# Nanobody edits against a Rhodococcus WhiB family transcriptional regulator

Target, the Rhodococcus WhiB family transcriptional regulator: MNPENIPSIADHPNFRLASCRQVDPQTADEYWHPQRYNSAVAKMARRICQGCVILDDCRTYALKTLPEHGIWGGLDPHQIEQAAGYGGQGA

Starting nanobody binder, numbered sequentially: QVQLVESGGGLVQSGDSLRLSCTASGRTSSIDVMGWYRQAPGKRRELVADITDDDVPDYADSVKGRFTISRDNTKDTVYLQMNSLKPEDTAVYYCNAFSLEYVSSYWGKGTQVTVSS

Modelled complex:
């Protein structure tokens, strides 16, 4: 798959309502781009994502683009790679 | 709605110990994560240690085996026991707390730790 053909999640019509967009920029950076993925802040970010209005679309975006950093769709990069390795499953 | 006050910083010699405390006040019933960051001049802020509300800690590799984070939920206080201090531990140490209820984090003003050789 060519990731360059995948629309940015920032173009999603409800992106401004995403849970990670509801905090100040410093908190967003520390929690959704955590220094360590087993930290309490990373666990909290994944928990908050579970209530996000665009969770499924964000997760689908992550599975298609394989971001190397950050928490996307409630998943860290290792979880994203594991889920994508099961055959690129659809929604 | 939540205020964080750090204490316990100071000037010590290499090999000494210090214990930092951070107490939350105000509307503290919903604090879910507490932790310690540090920042030395000219460096990026580092997450030193944090802890969940059910006492699961995490540590930076640079402090494992020397530092211990703990939490007293009855006092809304987090502690950082810092043993075998080194000059490279010199930094301003900041307390952070997150409330899921308010979808917000809170930061203390910081406490200076200086470790001389």
């Amino acid at each position: 798959m060519n990731p360059e053909n995948i629309p940015s999640i920032a173009d999603h019509p409800n992106f401004r309502l995403a849970s990670c967009r509801q905090v100040d920029p410093q908190t967003a950076d520390e929690y959704w781009h955590p220094q360590r993925y087993n930290s309490a802040v990373a666990k909290m970010a994944r928990r908050i994502c579970q209530g996000c209005v665009i969770l499924d679309d964000c997760r689908t975006y992550a599975l298609k683009t394989l971001p190397e950093h950050g928490i996307w769709g409630g998943l860290d990069p290792h979880q994203i790679e594991q889920a994508a390795g099961y055959g690129g499953q659809g929604a | 709605q939540v205020q964080l006050v750090e204490s316990g910083g100071g000037l010590v010699q290499s090999g000494d110990s210090l214990r930092l405390s951070c107490t939350a006040s105000g509307r503290t019933s919903s604090i879910d994560v507490m932790g310690w960051y540090r920042q030395a001049p000219g460096k990026r802020r580092e997450l030193v240690a944090d802890i969940t509300d059910d006492d699961v800690p995490d540590y930076a590799d640079s402090v494992k085996g020397r530092f211990t984070i703990s939490r007293d939920n009855t006092k809304d206080t987090v502690y950082l026991q810092m043993n075998s201090l080194k000059p490279e531990d010199t930094a301003v140490y900041y307390c952070n707390a997150f409330s899921l209820e308010y979808v917000s984090s809170y930061w203390g003003k910081g406490t200076q730790v200086t470790v001389s050789s």

All structures and outcomes here were computed predictions, and none was tested experimentally.

## L100E

Binder L100, in CDR3, packed against the helical target residues M44 and I48. The L100E edit was predicted to stabilize binding, and this design became the parent sequence. Glutamate kept the M44 contact, lost I48 and formed a salt bridge with target R47. The gain probably came from pairing the charges while the side chain's methylene groups preserved some packing.

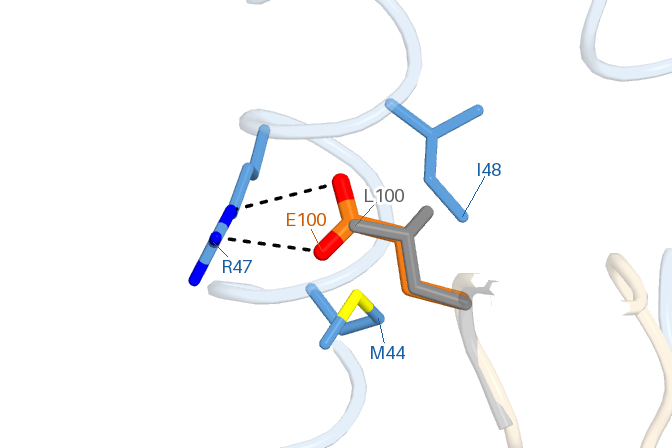
L100E with target M44, R47 and I48, showing the old side chain in gray, the new one in orange and target residues in blue. The close-ups each come from a single predicted structure, whose polar contacts are dashed; a bond that most other predictions lack is treated as absent in the text.

## S105G

Binder S105, in CDR3, packed against target T27 and hydrogen-bonded to it. Once S105G was in the sequence, predicted affinity was higher, and the edit joined L100E in the parent sequence. Glycine only grazed target D24 and T27, but binder N96, F98 and E100 gained packing against target Y31, V23 and I48, respectively. Removing the side chain may have let the loop settle more closely.

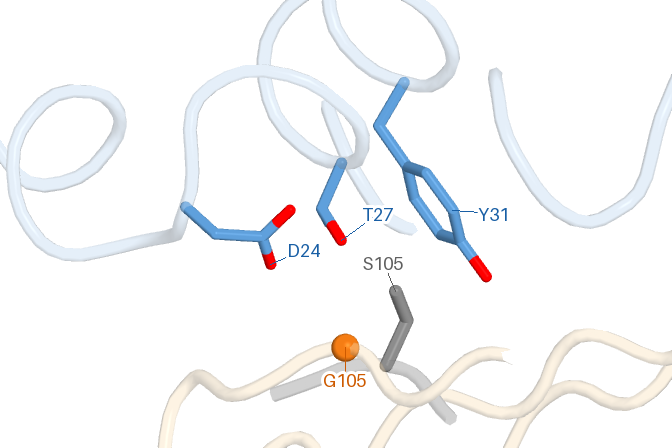
S105G with target D24, T27 and Y31.

## D50N

Binder D50, in CDR2, lay against target S39 and A40 and hydrogen-bonded to the backbone of A40 and V41. In the modelled complex, the D50N variant bound far less favorably than the parent sequence and was dropped. Asparagine merely brushed V41, and binder R45 and L47 lost their backbone hydrogen bonds to target Q35. A carboxylate suits backbone NH groups at the start of a helix, whereas the amide, with a hydrogen-bond donor of its own, may have clashed with them.

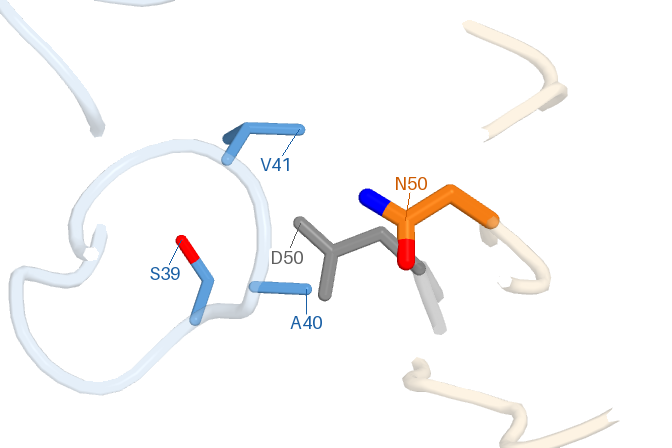
D50N with target S39, A40 and V41.

## F98L

Binder F98, in CDR3, spanned target V23, T27, Y31, M44 and I48. The F98L edit was predicted to be strongly destabilizing for binding and was not kept. Leucine retained Y31 and M44 and reached V41, but lost V23, T27 and I48. The smaller, branched side chain probably could not cover this broad, mostly nonpolar surface as the ring had.

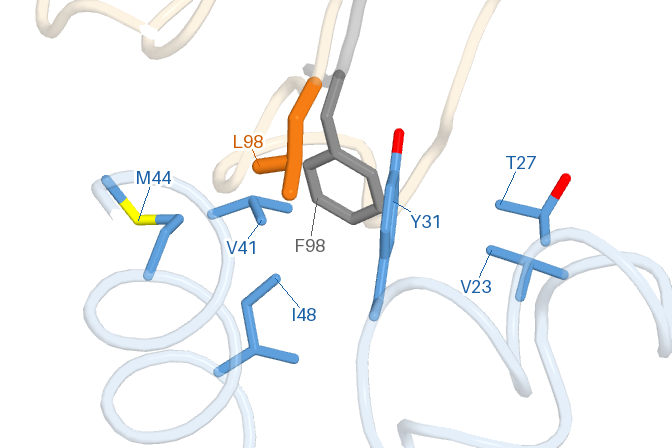
F98L with target V23, T27, Y31, V41, M44 and I48.

## D32N

Binder D32, in CDR1, rested on target M44. With D32N in place, expected affinity was essentially unchanged, so the parent sequence stood. Asparagine made the same contact, which suggested that the negative charge contributed little here.

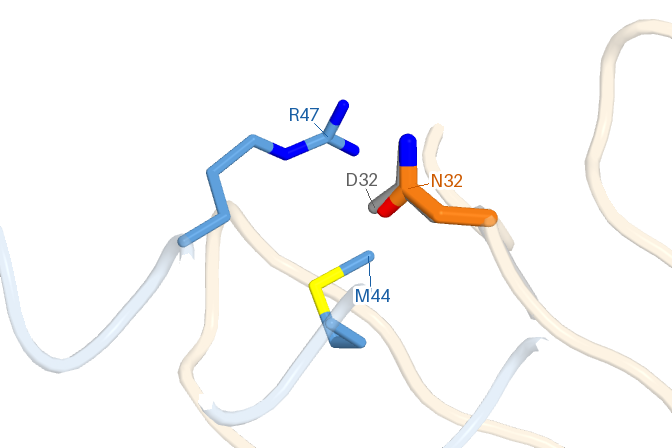
D32N with target M44 and R47.

## D58S

Binder D58, in CDR2, formed a salt bridge with R36 and packed against S39, both in a target loop. The modelled D58S variant bound about as favorably as the parent sequence and was not adopted. Serine kept the S39 contact and hydrogen-bonded to R36, apparently an adequate substitute for the charge pair.

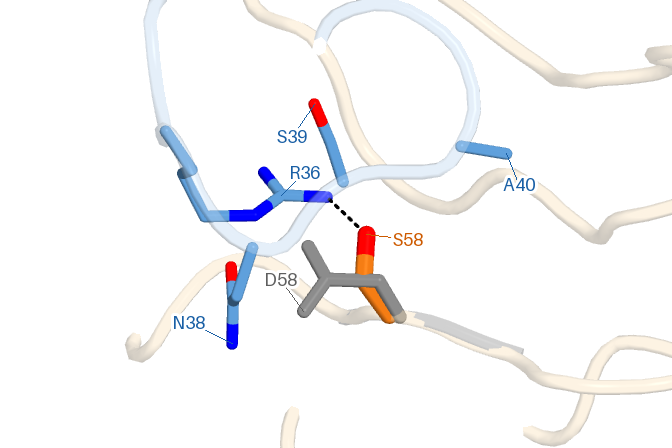
D58S with target R36, N38, S39 and A40.

## T52D

Binder T52, in CDR2, touched target A40. The T52D edit was predicted to be neutral for binding and was not carried forward. Aspartate kept A40 and formed a salt bridge with target K43, while binder D53 gained one with target R47. The cost of stripping water from these charges may have offset their attraction.

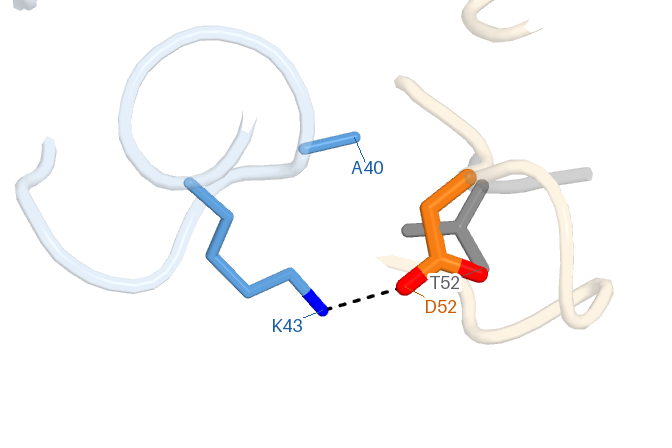
T52D with target A40 and K43.

## D54E

Binder D54, in CDR2, had no persistent contact with the target. Once D54E was introduced, predicted affinity stayed about the same, and the parent sequence was retained. Glutamate found no lasting partner either, so the position probably lay outside the interface.

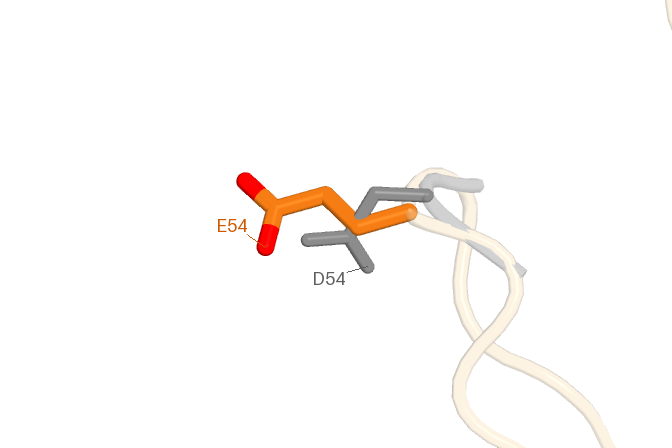
D54E, with no target residue near enough to be drawn.

## D32W

Binder D32 contacted only M44 on the target. In the modelled complex, the D32W variant bound about as well as the parent sequence and was set aside. Tryptophan spread over target K43, M44 and R47, but binder E100 lost its packing against R47 and I48. The large ring may have gained contact at its neighbor's expense.

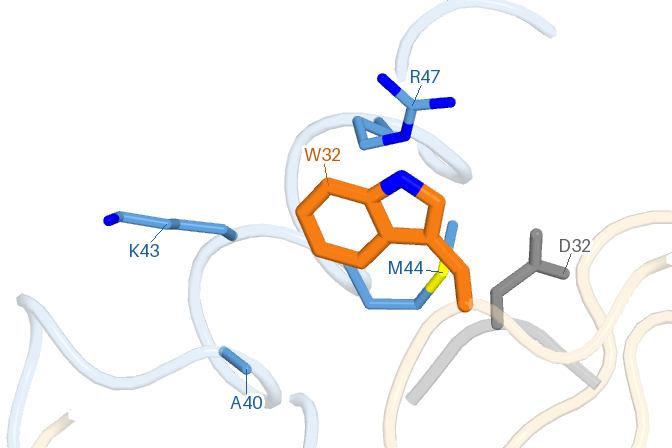
D32W with target A40, K43, M44 and R47.

## Y59F

Binder Y59, in CDR2, made a backbone hydrogen bond to target R36. The predicted effect of Y59F on binding was neutral, and the edit was not kept. Phenylalanine preserved that bond, consistent with the tyrosine hydroxyl playing no part in it.

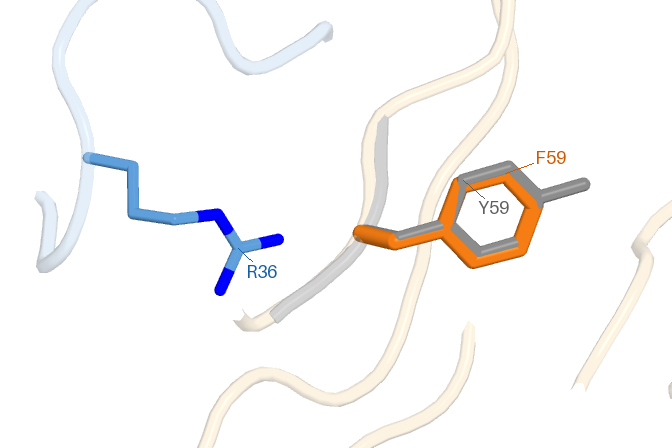
Y59F with target R36.

## D50G

The carboxylate of binder D50 engaged the backbone of target A40 and V41. With D50G in the sequence, computed affinity was about the same, and the parent sequence stood. Glycine made only glancing contact with target R36 and A40. However, binder D58 now hydrogen-bonded to the A40 backbone, and binder D53 paired with target R47. Vacating the site may have let these nearby aspartates compensate without introducing an ill-fitting group.

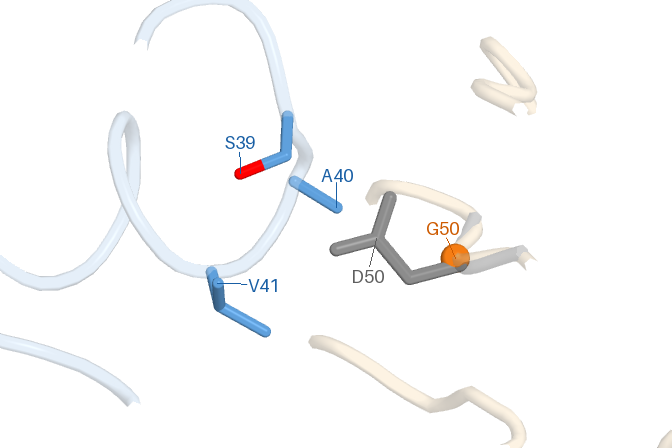
D50G with target S39, A40 and V41.

## D50L

Binder D50 sat against target S39 and A40, at the start of a helix. The modelled D50L variant bound much less favorably than the parent sequence and was discarded. Leucine packed against target V41, but binder D32 lost target M44 and binder V33 lost target A40. A nonpolar side chain probably crowded the backbone NH groups without satisfying them, displacing CDR1.

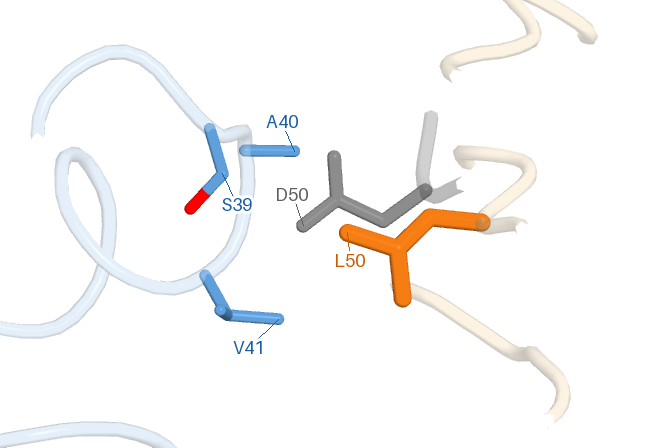
D50L with target S39, A40 and V41.

## D50F

Binder D50 accepted hydrogen bonds from the target backbone at A40 and V41. The D50F edit was predicted to destabilize binding severely and was not adopted. The ring contacted target V41, while binder V33 lost both target A40 and M44. Binder D58 reached the A40 backbone, as it had with glycine, but this apparently could not offset the added bulk.

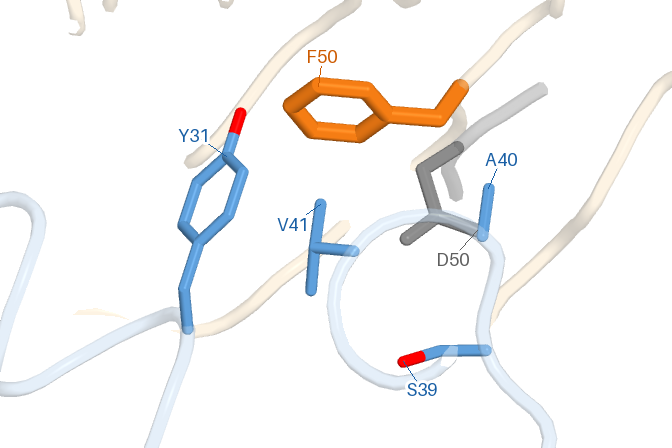
D50F with target Y31, S39, A40 and V41.

## G105A

Binder G105 lay in light contact with target D24 and T27. Once G105A was in the sequence, predicted affinity was far lower, so glycine was kept. Alanine packed against T27, but binder F98 lost that residue and binder W107 lost its packing against target Q26. Even a methyl group may have held the binder away from the helix, without the hydrogen bond that serine had offered in return.

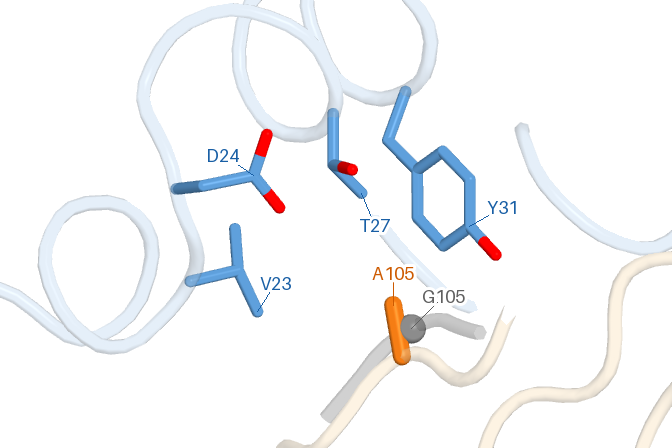
G105A with target V23, D24, T27 and Y31.

## V33A

Binder V33, in CDR1, packed against target A40 and M44. In the modelled complex, the V33A variant bound less favorably than the parent sequence and was dropped. Alanine retained only M44, and binder E100 lost its packing against target R47. The shorter side chain probably left this nonpolar patch underfilled.

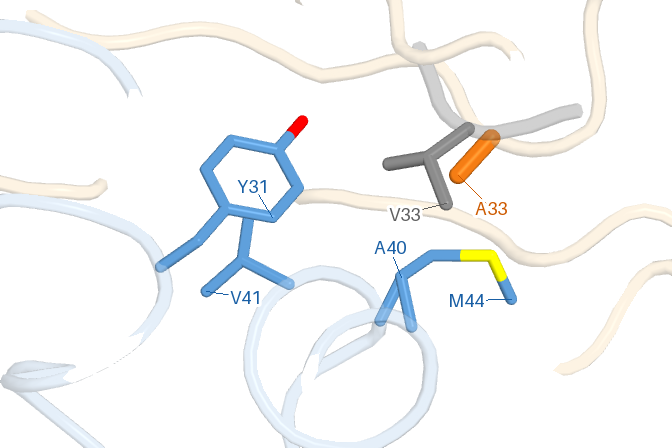
V33A with target Y31, A40, V41 and M44.

## F98N

The ring of binder F98 covered the target surface from V23 and T27 across Y31 to M44 and I48. The F98N edit was predicted to be highly destabilizing for binding and was not kept. Asparagine hydrogen-bonded to Y31 and still touched M44, but lost V23, T27 and I48, just as leucine had. Polar bonding apparently could not replace the ring's reach.

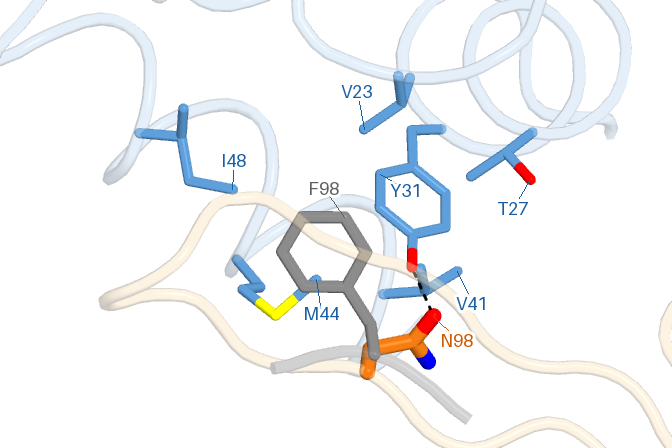
F98N with target V23, T27, Y31, V41, M44 and I48.

## N96I

Binder N96, in CDR3, both hydrogen-bonded to and packed against target Y31. With N96I in place, expected affinity was lower, and the parent sequence was retained. Isoleucine scarcely reached target Y31 or V41. Losing the polar partner for Y31 probably outweighed new interactions elsewhere, including a salt bridge between binder D32 and target R47.

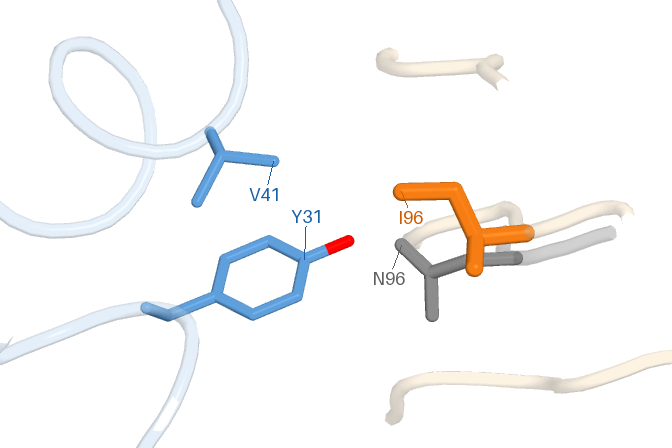
N96I with target Y31 and V41.

## Y59A

Binder Y59 met target R36 through a backbone hydrogen bond. The modelled Y59A variant bound about as favorably as the parent sequence and was not carried forward. Alanine kept only faint contact with R36, and binder D53 gained a salt bridge with target R47. The aromatic ring appeared dispensable.

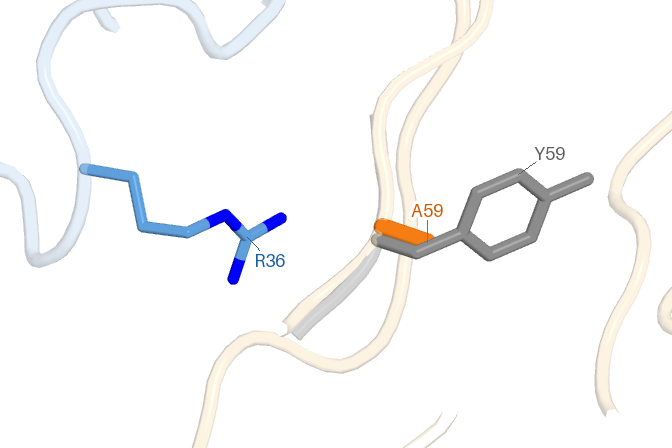
Y59A with target R36.

## Y59R

The only link from binder Y59 to the target was its backbone hydrogen bond with R36. The Y59R edit was predicted to be neutral for binding, and the parent sequence stood. Arginine hardly contacted R36, suggesting that neither this bond nor the side chain mattered much.

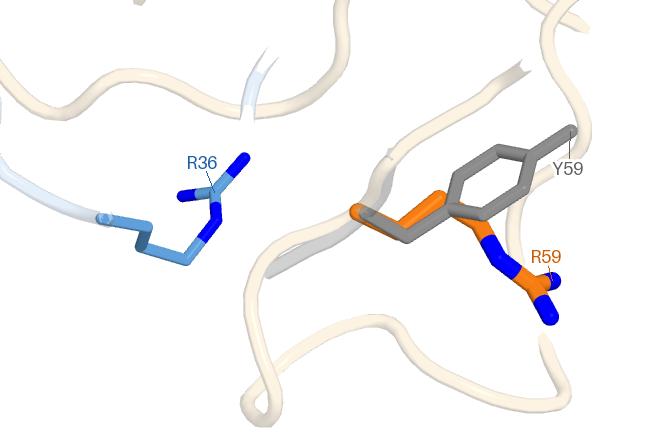
Y59R with target R36.

## Best design

The best design carried L100E/S105G. It was predicted to bind far better than the starting nanobody, and its interface was modelled with confidence.

Final sequence: QVQLVESGGGLVQSGDSLRLSCTASGRTSSIDVMGWYRQAPGKRRELVADITDDDVPDYADSVKGRFTISRDNTKDTVYLQMNSLKPEDTAVYYCNAFSEEYVSGYWGKGTQVTVSS

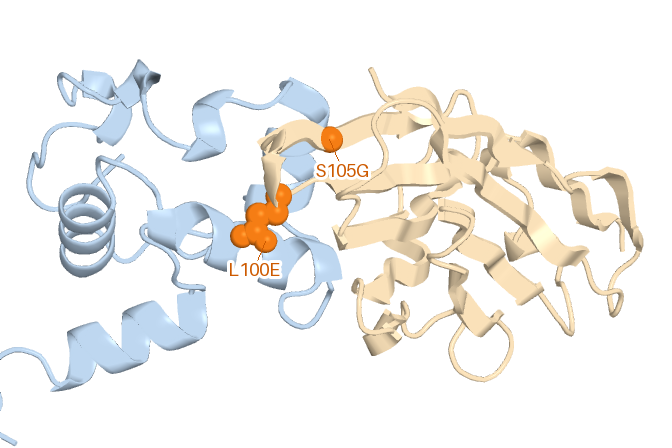
The whole final complex, with the target in pale blue, the binder in pale orange and the side chains that differ from the start as orange spheres.

## What the predictions favored

The predictions favored a broad aromatic side chain at binder position 98, spanning target V23, T27, Y31, M44 and I48. Around it, they favored glutamate at 100 to pair with target R47, glycine at 105 beside target T27, a hydrogen-bonding asparagine at 96 for target Y31, and valine at 33 against target A40 and M44. Binder position 50, facing the target backbone at A40 and V41, suited aspartate and tolerated glycine.

Binder R45 and L47 held the target loop at Q35 and R36 through backbone hydrogen bonds, although neither was edited. Binder positions 32, 52, 54, 58 and 59 accepted the substitutions tried without predicted benefit, even when salt bridges or packing were added.

The models argued against smaller residues at binder positions 33 and 98, a side chain at 105, isoleucine at 96, and an amide or a bulky nonpolar group at 50.